Nanobody changes against a bacterial putative aldolase

The target is a putative 4-hydroxy-4-methyl-2-oxoglutarate aldolase: MQEIIEGLKRFDTATVFNALVLKLGLPNEEYTDHTIRCLLPELGSAVGFAVTAQVTTNDADGSGLEWLDYYAYLESQPGPLLAVLQDVDSRPGRGASFGDGMARVHRRLGVAGVLVEGTVRDLAGIGQVGLPVWALGTVPGHGVFRVIGFGGPVRVGQLTIHPGDLLMADGDGCVRIPVEQAADVLRLAGEVRAKEQAIFDFYAAPDFSVARMRAQTR

The starting nanobody, numbered sequentially: QVQLVESGGSLVQPGGSLRLSCAASGRTRGIVGMGWFRQAPGKEREFVAAIVWFSGRTNYADSAKGRFTLSRDNTKNTVYLQMNSLKPDDTAVYYCAAQLFYTGSRSAEAFDYWGQGTQVTVSS

Computed backbone of the complex, before any changes:
């Protein structure tokens, strides 16, 4: 599995999605929608297994959970990890669900990237930690800010993520890769890249024309 | 698919002590919490205690506080309920339960897997 994960990092999510289409067909909506934005694109991609939490910003918390409970959960999971936090506050996004202090702890616990259905703050500080983040956007403040659940399904954009899901994220967003298909998806991603390179070389040729495109599809 | 097996239920005198065990087997990797419920004849199943699996932090129903202690052994996927100062009102079938999604809820509906139960009888 580690070799497959390292191999996947050589590709982008669009290429991996095309590999998924070759393996599993269309339609396929196992990716985040446009509301989830890559906030630190200069940090590159992340590939890892999902660890999940639900958080609130200012709603009352009857759970009795502490952040230490969530961090103990993260520490117990085999990496590499992608942390997935869903803001389930009655007014989602009204306060930040992630910041640079949390980034330091997450990084020390082997988290390779963080997806947030909600907002984040201290983006420059998170960038200095070297931890890529995907979210709805940023706000400067936070509320009471509580973890109220972990280890269950969470939603990020259109994608419902279960703990242990294999995820890949980059500048375009996040795609889920079925774990049992991951080796085939990696192989097919290489084939997609090679085929696309040949097509792009054709488009770049000095003798390119629409007539030549028509002749090639024969 | 998780299987939970309780053991240790027996007959004890009032004021006595008893230790229940619950061993989890199968696909236990997803377990994030474990707990105990009990059901006395003619009553609804009620929460007794729960433990956050990875942190070890516990919480107890009011009827159990100060008398019962929940602990875990991660190497054996086992939780233990030490019950001290037992009273006739503690007579019940005790059920072990496991959670795949920890929310702090004490409702039985929040637990995904259940054991078959072990009888505890405190004779008056």
């Amino acid at each position: 599995m580690q070799e497959i994960i390292e191999g996947l990092k050589r590709f982008d999510t669009a290429t991996v999605f095309n590999a998924l289409v070759l393996k599993l067909g269309l339609p396929n909506e196992e990716y985040t929608d446009h509301t989830i934005r890559c906030l630190l694109p200069e940090l590159g991609s992340a590939v890892g297994f999902a660890v999940t939490a639900q958080v609130t910003t200012n709603d009352a918390d009857g759970s009795g959970l502490e952040w230490l409970d969530y961090y103990a959960y993260l520490e117990s999971q085999p990496g590499p990890l992608l942390a997935v936090l869903q803001d389930v506050d009655s007014r989602p996004g009204r306060g930040a669900s992630f910041g640079d202090g949390m980034a330091r702890v997450h990084r020390r616990l082997g988290v390779a990237g963080v997806l947030v259905e909600g907002t984040v703050r201290d983006l420059a500080g998170i960038g200095q930690v070297g931890l890529p983040v995907w979210a709805l956007g940023t706000v400067p403040g936070h509320g009471v800010f509580r973890v109220i659940g972990f280890g269950g399904p969470v939603r990020v954009g259109q994608l419902t993520i279960h703990p242990g899901d294999l995820l890949m994220a980059d500048g375009d967003g996040c795609v889920r890769i079925p774990v049992e298909q991951a080796a085939d998806v990696l192989r097919l991603a290489g084939e997609v890249r090679a085929k696309e390179q040949a097509i792009f070389d054709f488009y770049a040729a000095p003798d390119f024309s629409v007539a030549r495109m028509r002749a090639q599809t024969r | 698919q998780v299987q939970l097996v309780e053991s240790g239920g027996s007959l004890v005198q009032p004021g006595g002590s008893l230790r229940l065990s619950c061993a989890a087997s199968g696909r236990t990797r997803g377990i994030v919490g474990m707990g105990w419920f009990r059901q006395a004849p003619g009553k609804e199943r009620e929460f007794v205690a729960a433990i956050v699996w990875f942190s070890g932090r516990t919480n107890y129903a009011d009827s159990a506080k100060g008398r019962f202690t929940l602990s875990r052994d991660n190497t054996k996927n086992t939780v233990y309920l030490q019950m001290n100062s037992l009273k006739p009102d503690d007579t019940a079938v005790y059920y072990c339960a496991a959670q795949l999604f920890y929310t702090g809820s004490r409702s039985a509906e929040a637990f995904d897997y259940w054991g078959q139960g072990t009888q505890v009888t405190v004779s008056s």

All structures and binding effects here are computed, not measured, and may be mistaken.

1. Is binding to the target enhanced by the V52P, F101I variant? Prediction: No, greatly diminished. In the starting design, CDR2's Val52 rests against the target's Asp69 and Phe150, and CDR3's Phe101 against its Gln54, Gly149, Phe150 and Gly152. The variant cannot be placed reliably, perhaps because proline distorts the backbone or isoleucine cannot replace a flat ring.

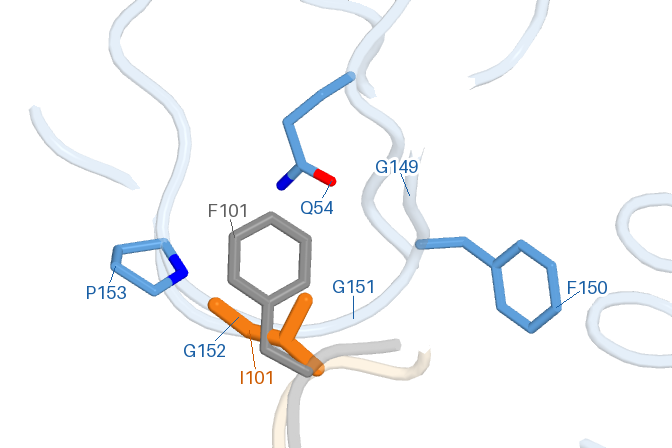
F101I near the target's Gln54 and Gly149 to Pro153, with the old side chain gray, the new one orange and target residues blue. In every panel, a dashed line is a polar contact in that particular model; the text follows the consensus of the predictions, so the two can differ.

2. Could F101W with T103V give the binder a tighter hold on the target? Prediction: No, a far looser hold. Trp101 meets the target's Gly151 to Pro153 but gives up Gln54, Gly149 and Phe150, suggesting that the larger ring sits differently. Position 103 stays peripheral, while the binder's Val32 loses the target's Tyr73.

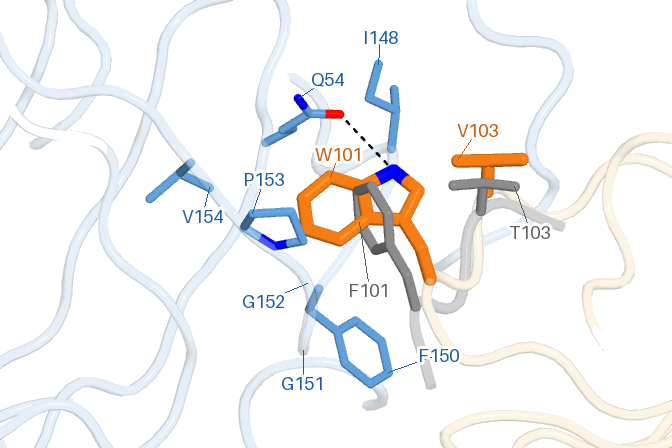
F101W and T103V near the target's Gln54, Ile148 and Phe150 to Val154.

3. Will F54V with S55H let the binder engage the target more strongly? Prediction: No, much less strongly. In CDR2, Phe54 lies against Ala72, Tyr73 and Ser76 of a target helix, and Ser55 hydrogen-bonds to that helix's Asp69. No dependable complex emerges, possibly because histidine is too bulky for serine's place.

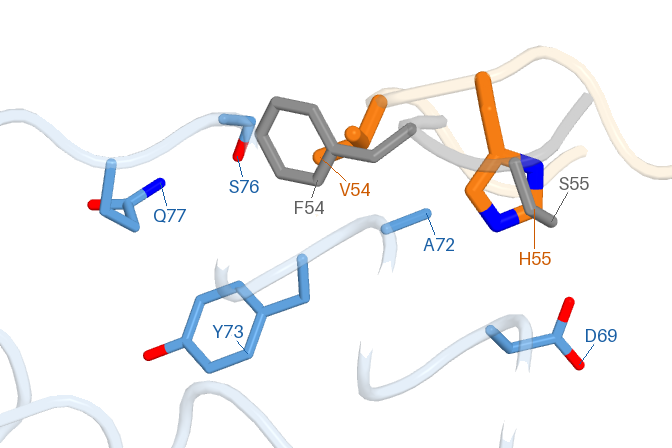
F54V and S55H near the target's Asp69, Ala72, Tyr73 and Ser76.

4. Is S55P with Y102L likely to make the binder stickier toward the target? Prediction: No, likely far less sticky. Tyr102 contacts the target's Leu65 and Phe150 and shares a backbone hydrogen bond with the latter. Leucine could in principle keep that bond, whereas proline cannot donate Ser55's, but the variant's placement is too uncertain to tell.

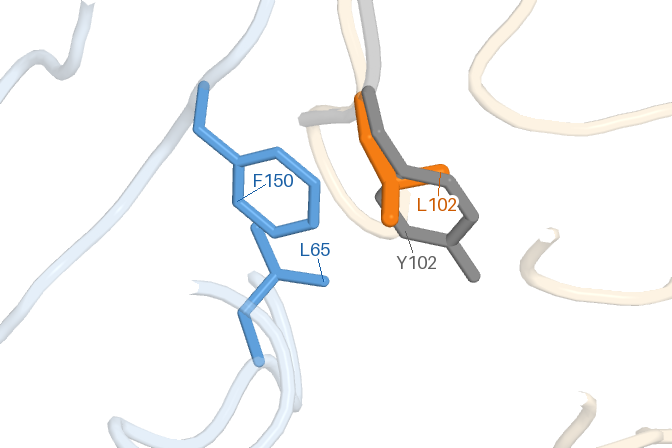
Y102L beside the target's Leu65 and Phe150.

5. Is binding enhanced by the F54Y, F111Y variant? Prediction: No, essentially unaltered. Tyr54 covers the same target helix residues as phenylalanine, and position 111 in CDR3 makes no lasting contact either way. The starting design remains the incumbent.

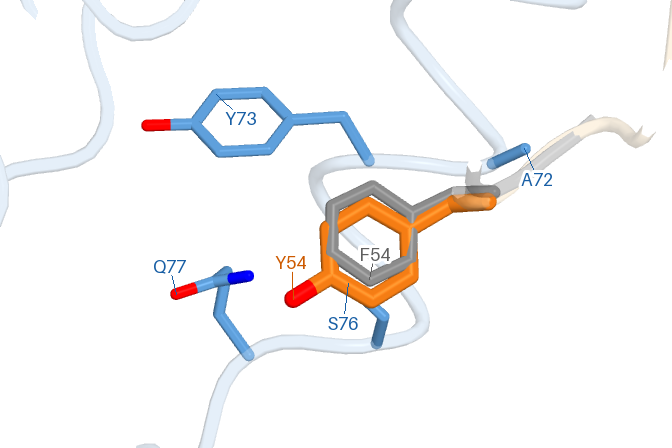
F54Y beside the target's Ala72, Tyr73, Ser76 and Gln77.

6. Could S55L with Y102D tighten the binder's hold? Prediction: No, a much looser hold. The model finds no convincing arrangement. Leucine lacks the hydroxyl that bonds to the target's Asp69, and aspartate's short, charged side chain may suit the target's nonpolar Leu65 and Phe150 poorly.

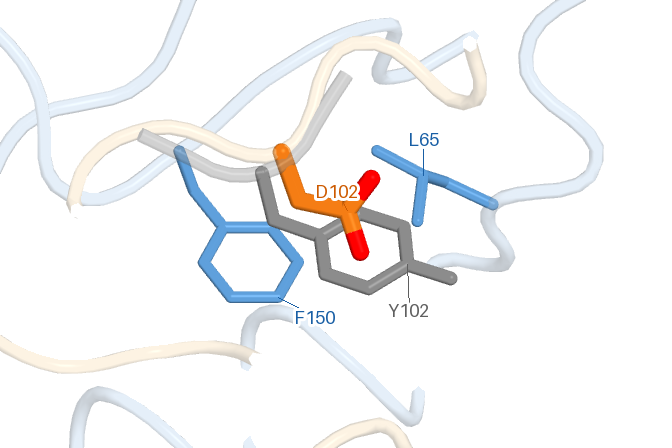
Y102D beside the target's Leu65 and Phe150.

7. Will S55P with F101I let the binder engage more strongly? Prediction: No, far less strongly. This step removes both the hydroxyl facing the target's Asp69 and the ring lying over its Gly149 and Gly152. With no trustworthy complex, the two effects cannot be separated.

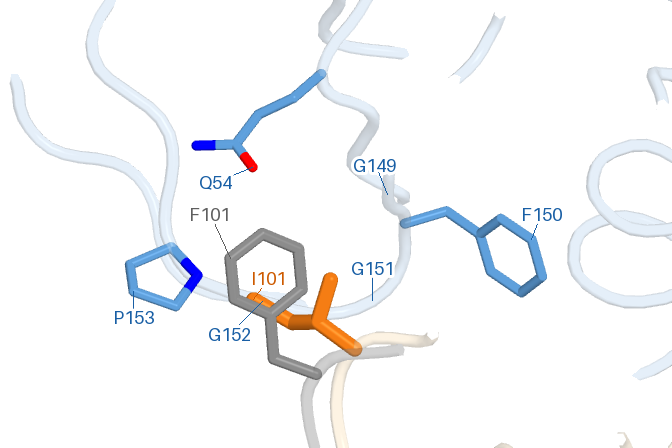
F101I near the target's Gln54 and Gly149 to Pro153.

8. Is F54Y with L100T likely to make the binder stickier? Prediction: Yes, likely stickier. Tyr54 keeps the helix contacts, and CDR3's Thr100, like leucine, only grazes the target's Gly151 and Gly152. Step 5 hints that threonine matters more, though the contacts do not explain the gain. Both changes enter the incumbent.

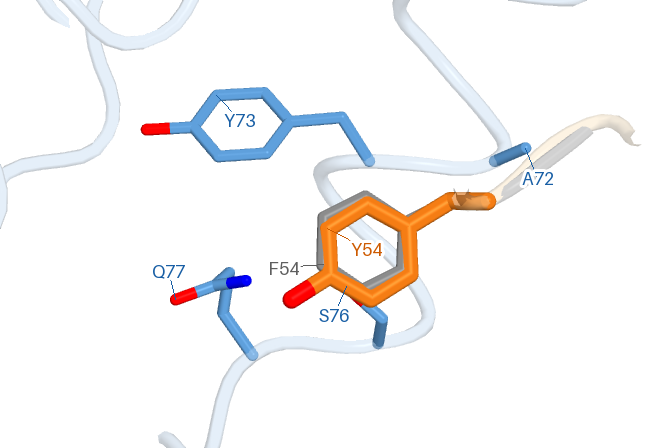
F54Y beside the target's Ala72, Tyr73, Ser76 and Gln77.

9. Is binding enhanced by the Y54F, T100R variant? Prediction: No, diminished. The restored phenylalanine touches the same helix residues, and the long Arg100 merely brushes the target's Phe150 to Gly152. Elsewhere, CDR2's Arg57 loses its salt bridge to the target's Glu66, which may contribute.

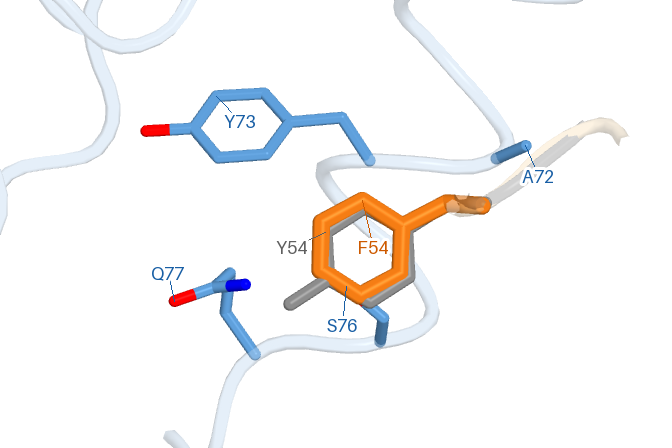
Y54F beside the target's Ala72, Tyr73, Ser76 and Gln77.

10. Could T100N with G104Y give the binder a tighter hold? Prediction: No, the hold stays similar. Asn100 remains marginal, while CDR3's Tyr104 settles against the target's Ser63 to Leu65, where glycine only skimmed Ser63. The binder's Tyr54 also gains a hydrogen bond to the target's Gln77, and Phe101 reaches its Gly151. The added contacts bring no evident benefit, and the incumbent stays.

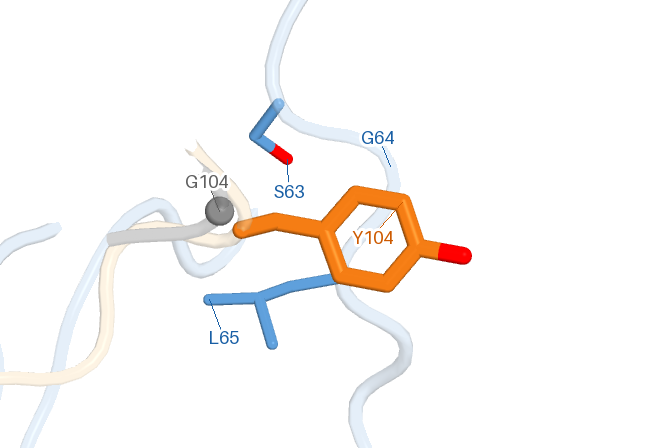
G104Y beside the target's Ser63, Gly64 and Leu65.

11. Will Y54L with S55D let the binder engage more strongly? Prediction: No, much less strongly. The variant has no reliable placement. Asp55 would put a negative charge beside the target's Asp69, plausibly trading a hydrogen bond for repulsion, and Leu54's share in the loss is unknown.

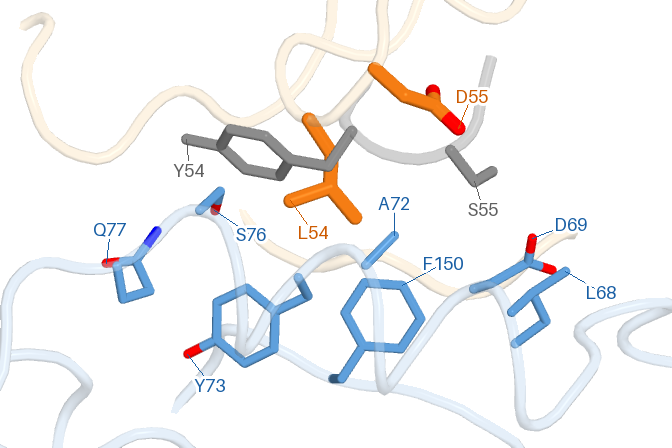
Y54L and S55D near the target's Asp69, Ala72, Tyr73 and Ser76.

12. Is Y54N with F101M likely to make the binder stickier? Prediction: No, likely far less sticky. Asn54 keeps the target's Ala72 and Tyr73 and hydrogen-bonds to its Ser76. Met101, however, reaches only Gly151 and Gly152 on the target. As with tryptophan, the loss of Gln54, Gly149 and Phe150 suggests that phenylalanine's shape matters.

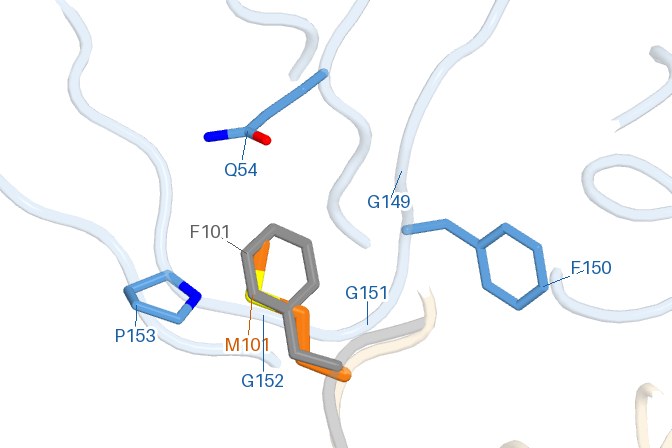
F101M near the target's Gln54 and Gly149 to Pro153.

13. Is binding enhanced by the V32I, T103D variant? Prediction: No, sharply diminished. In CDR1, Ile32 keeps valine's contacts with the target's Tyr73 and Phe150 and adds Gly151, while Asp103 stays at the fringe. Yet the binder's Arg57 loses its salt bridge to Glu66, and Tyr102 no longer presses against Phe150. Extra bulk or the new charge may shift the fit.

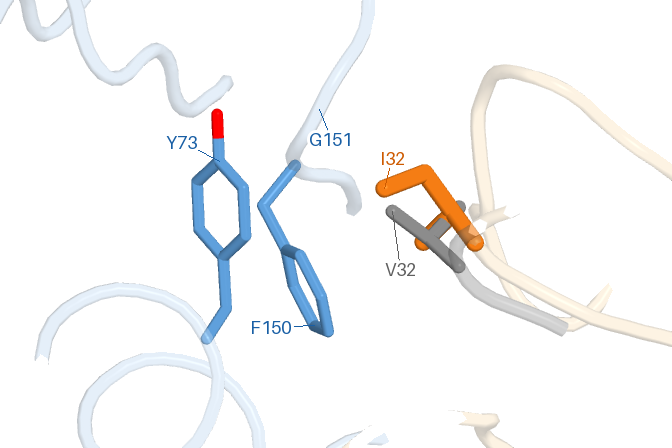
V32I beside the target's Tyr73, Phe150 and Gly151.

14. Could Y54P with Y102K give the binder a tighter hold? Prediction: Yes, a tighter hold. Pro54 keeps the target's Ala72 and Tyr73 but releases Ser76. Lys102 preserves the contacts with its Leu65 and Phe150, including the backbone bond. Proline may steady CDR2, and lysine's long hydrocarbon stem may stand in for the ring, but neither is tested alone. Both join the incumbent.

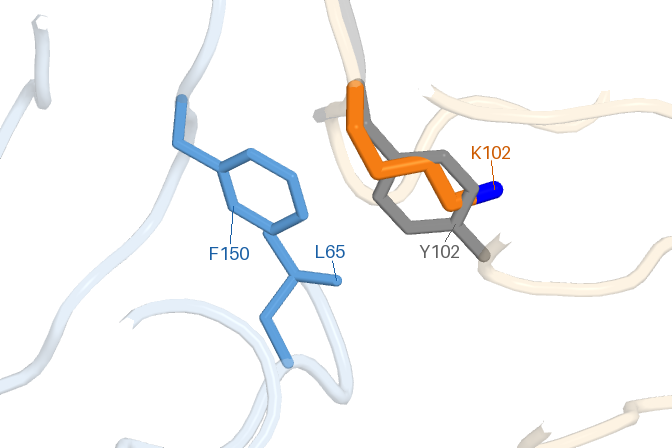
Y102K beside the target's Leu65 and Phe150.

15. Will S55A with T103N let the binder engage more strongly? Prediction: No, far less strongly. Ala55 still touches the target's Asp69, and the binder's Arg57 now rests against it too, but serine's hydrogen bond is gone. Since Asn103 remains peripheral, the missing hydroxyl is the likelier cause.

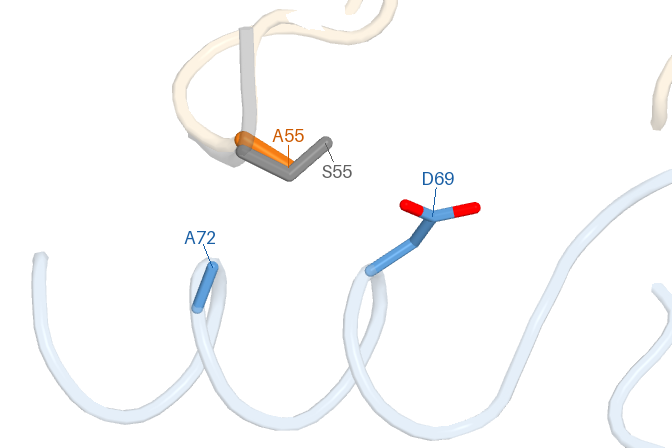
S55A beside the target's Asp69 and Ala72.

16. Is V32W with S55G likely to make the binder stickier? Prediction: No, likely much less sticky. No credible complex forms in the model. Tryptophan may crowd valine's place against the target's Tyr73 and Phe150, and glycine has no side chain to bond with its Asp69.

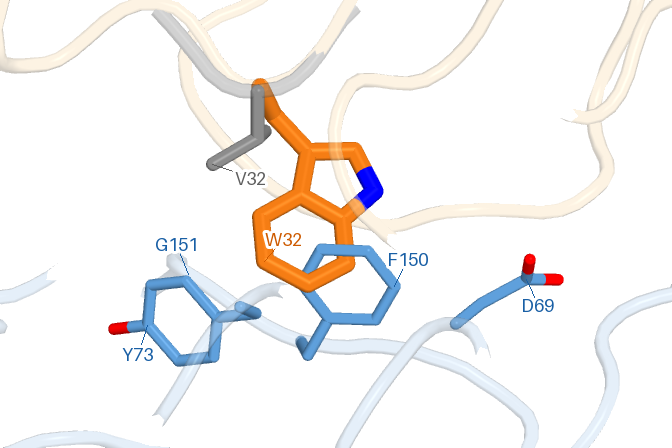
V32W, laid onto the earlier design's pose, near the target's Asp69, Tyr73, Phe150 and Gly151.

17. Is binding enhanced by the K102V, T103W variant? Prediction: No, greatly diminished. Val102 retains lysine's contacts and backbone bond, and Trp103 only skims the target's Gln54, Ile148 and Gly149. However, the binder's Val32 loses the target's Tyr73 and Phe101 loses its Gly149, suggesting that the changes unsettle the surrounding fit.

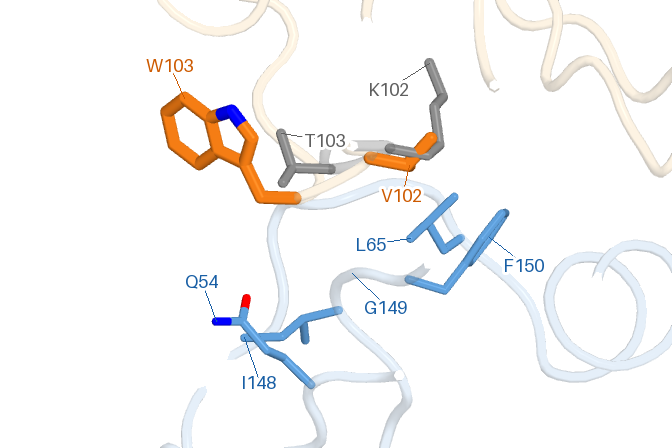
K102V and T103W near the target's Gln54, Leu65 and Ile148 to Phe150.

The best design overall comes from step 14 and differs from the start by F54P, L100T and Y102K. Its interface is modelled with confidence, and it is predicted to bind far better than the starting design: QVQLVESGGSLVQPGGSLRLSCAASGRTRGIVGMGWFRQAPGKEREFVAAIVWPSGRTNYADSAKGRFTLSRDNTKNTVYLQMNSLKPDDTAVYYCAAQTFKTGSRSAEAFDYWGQGTQVTVSS

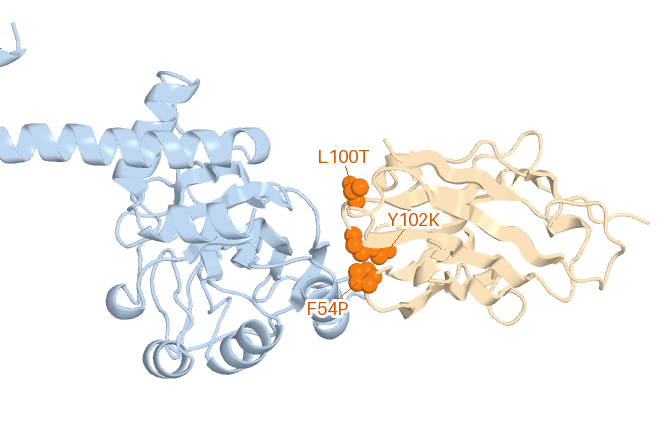
The final complex, with the target pale blue, the binder pale orange and side chains that differ from the start as orange spheres.

What does this target want from a binder? The predictions favor surrounding its Phe150 with compact valines at binder positions 32 and 52, a flat phenylalanine at 101, and a backbone hydrogen bond from 102. Long side chains, lysine or tyrosine, suit position 102 beside the target's Leu65. The acidic patch is best met by the binder's Ser55, hydrogen-bonded to Asp69, and Arg57, which forms salt bridges with Glu66 and Asp69 and bonds to Gly64's backbone. Binder position 54 accepts proline or an aromatic ring against the target's Ala72 and Tyr73, and the best design has threonine at the marginal position 100.

The predictions argue against replacing the binder's Ser55 or Phe101, enlarging Val32, or disturbing Thr103 despite its slight contact. Every such variant fares far worse, although each carries two changes, so the blame on any single position remains an inference.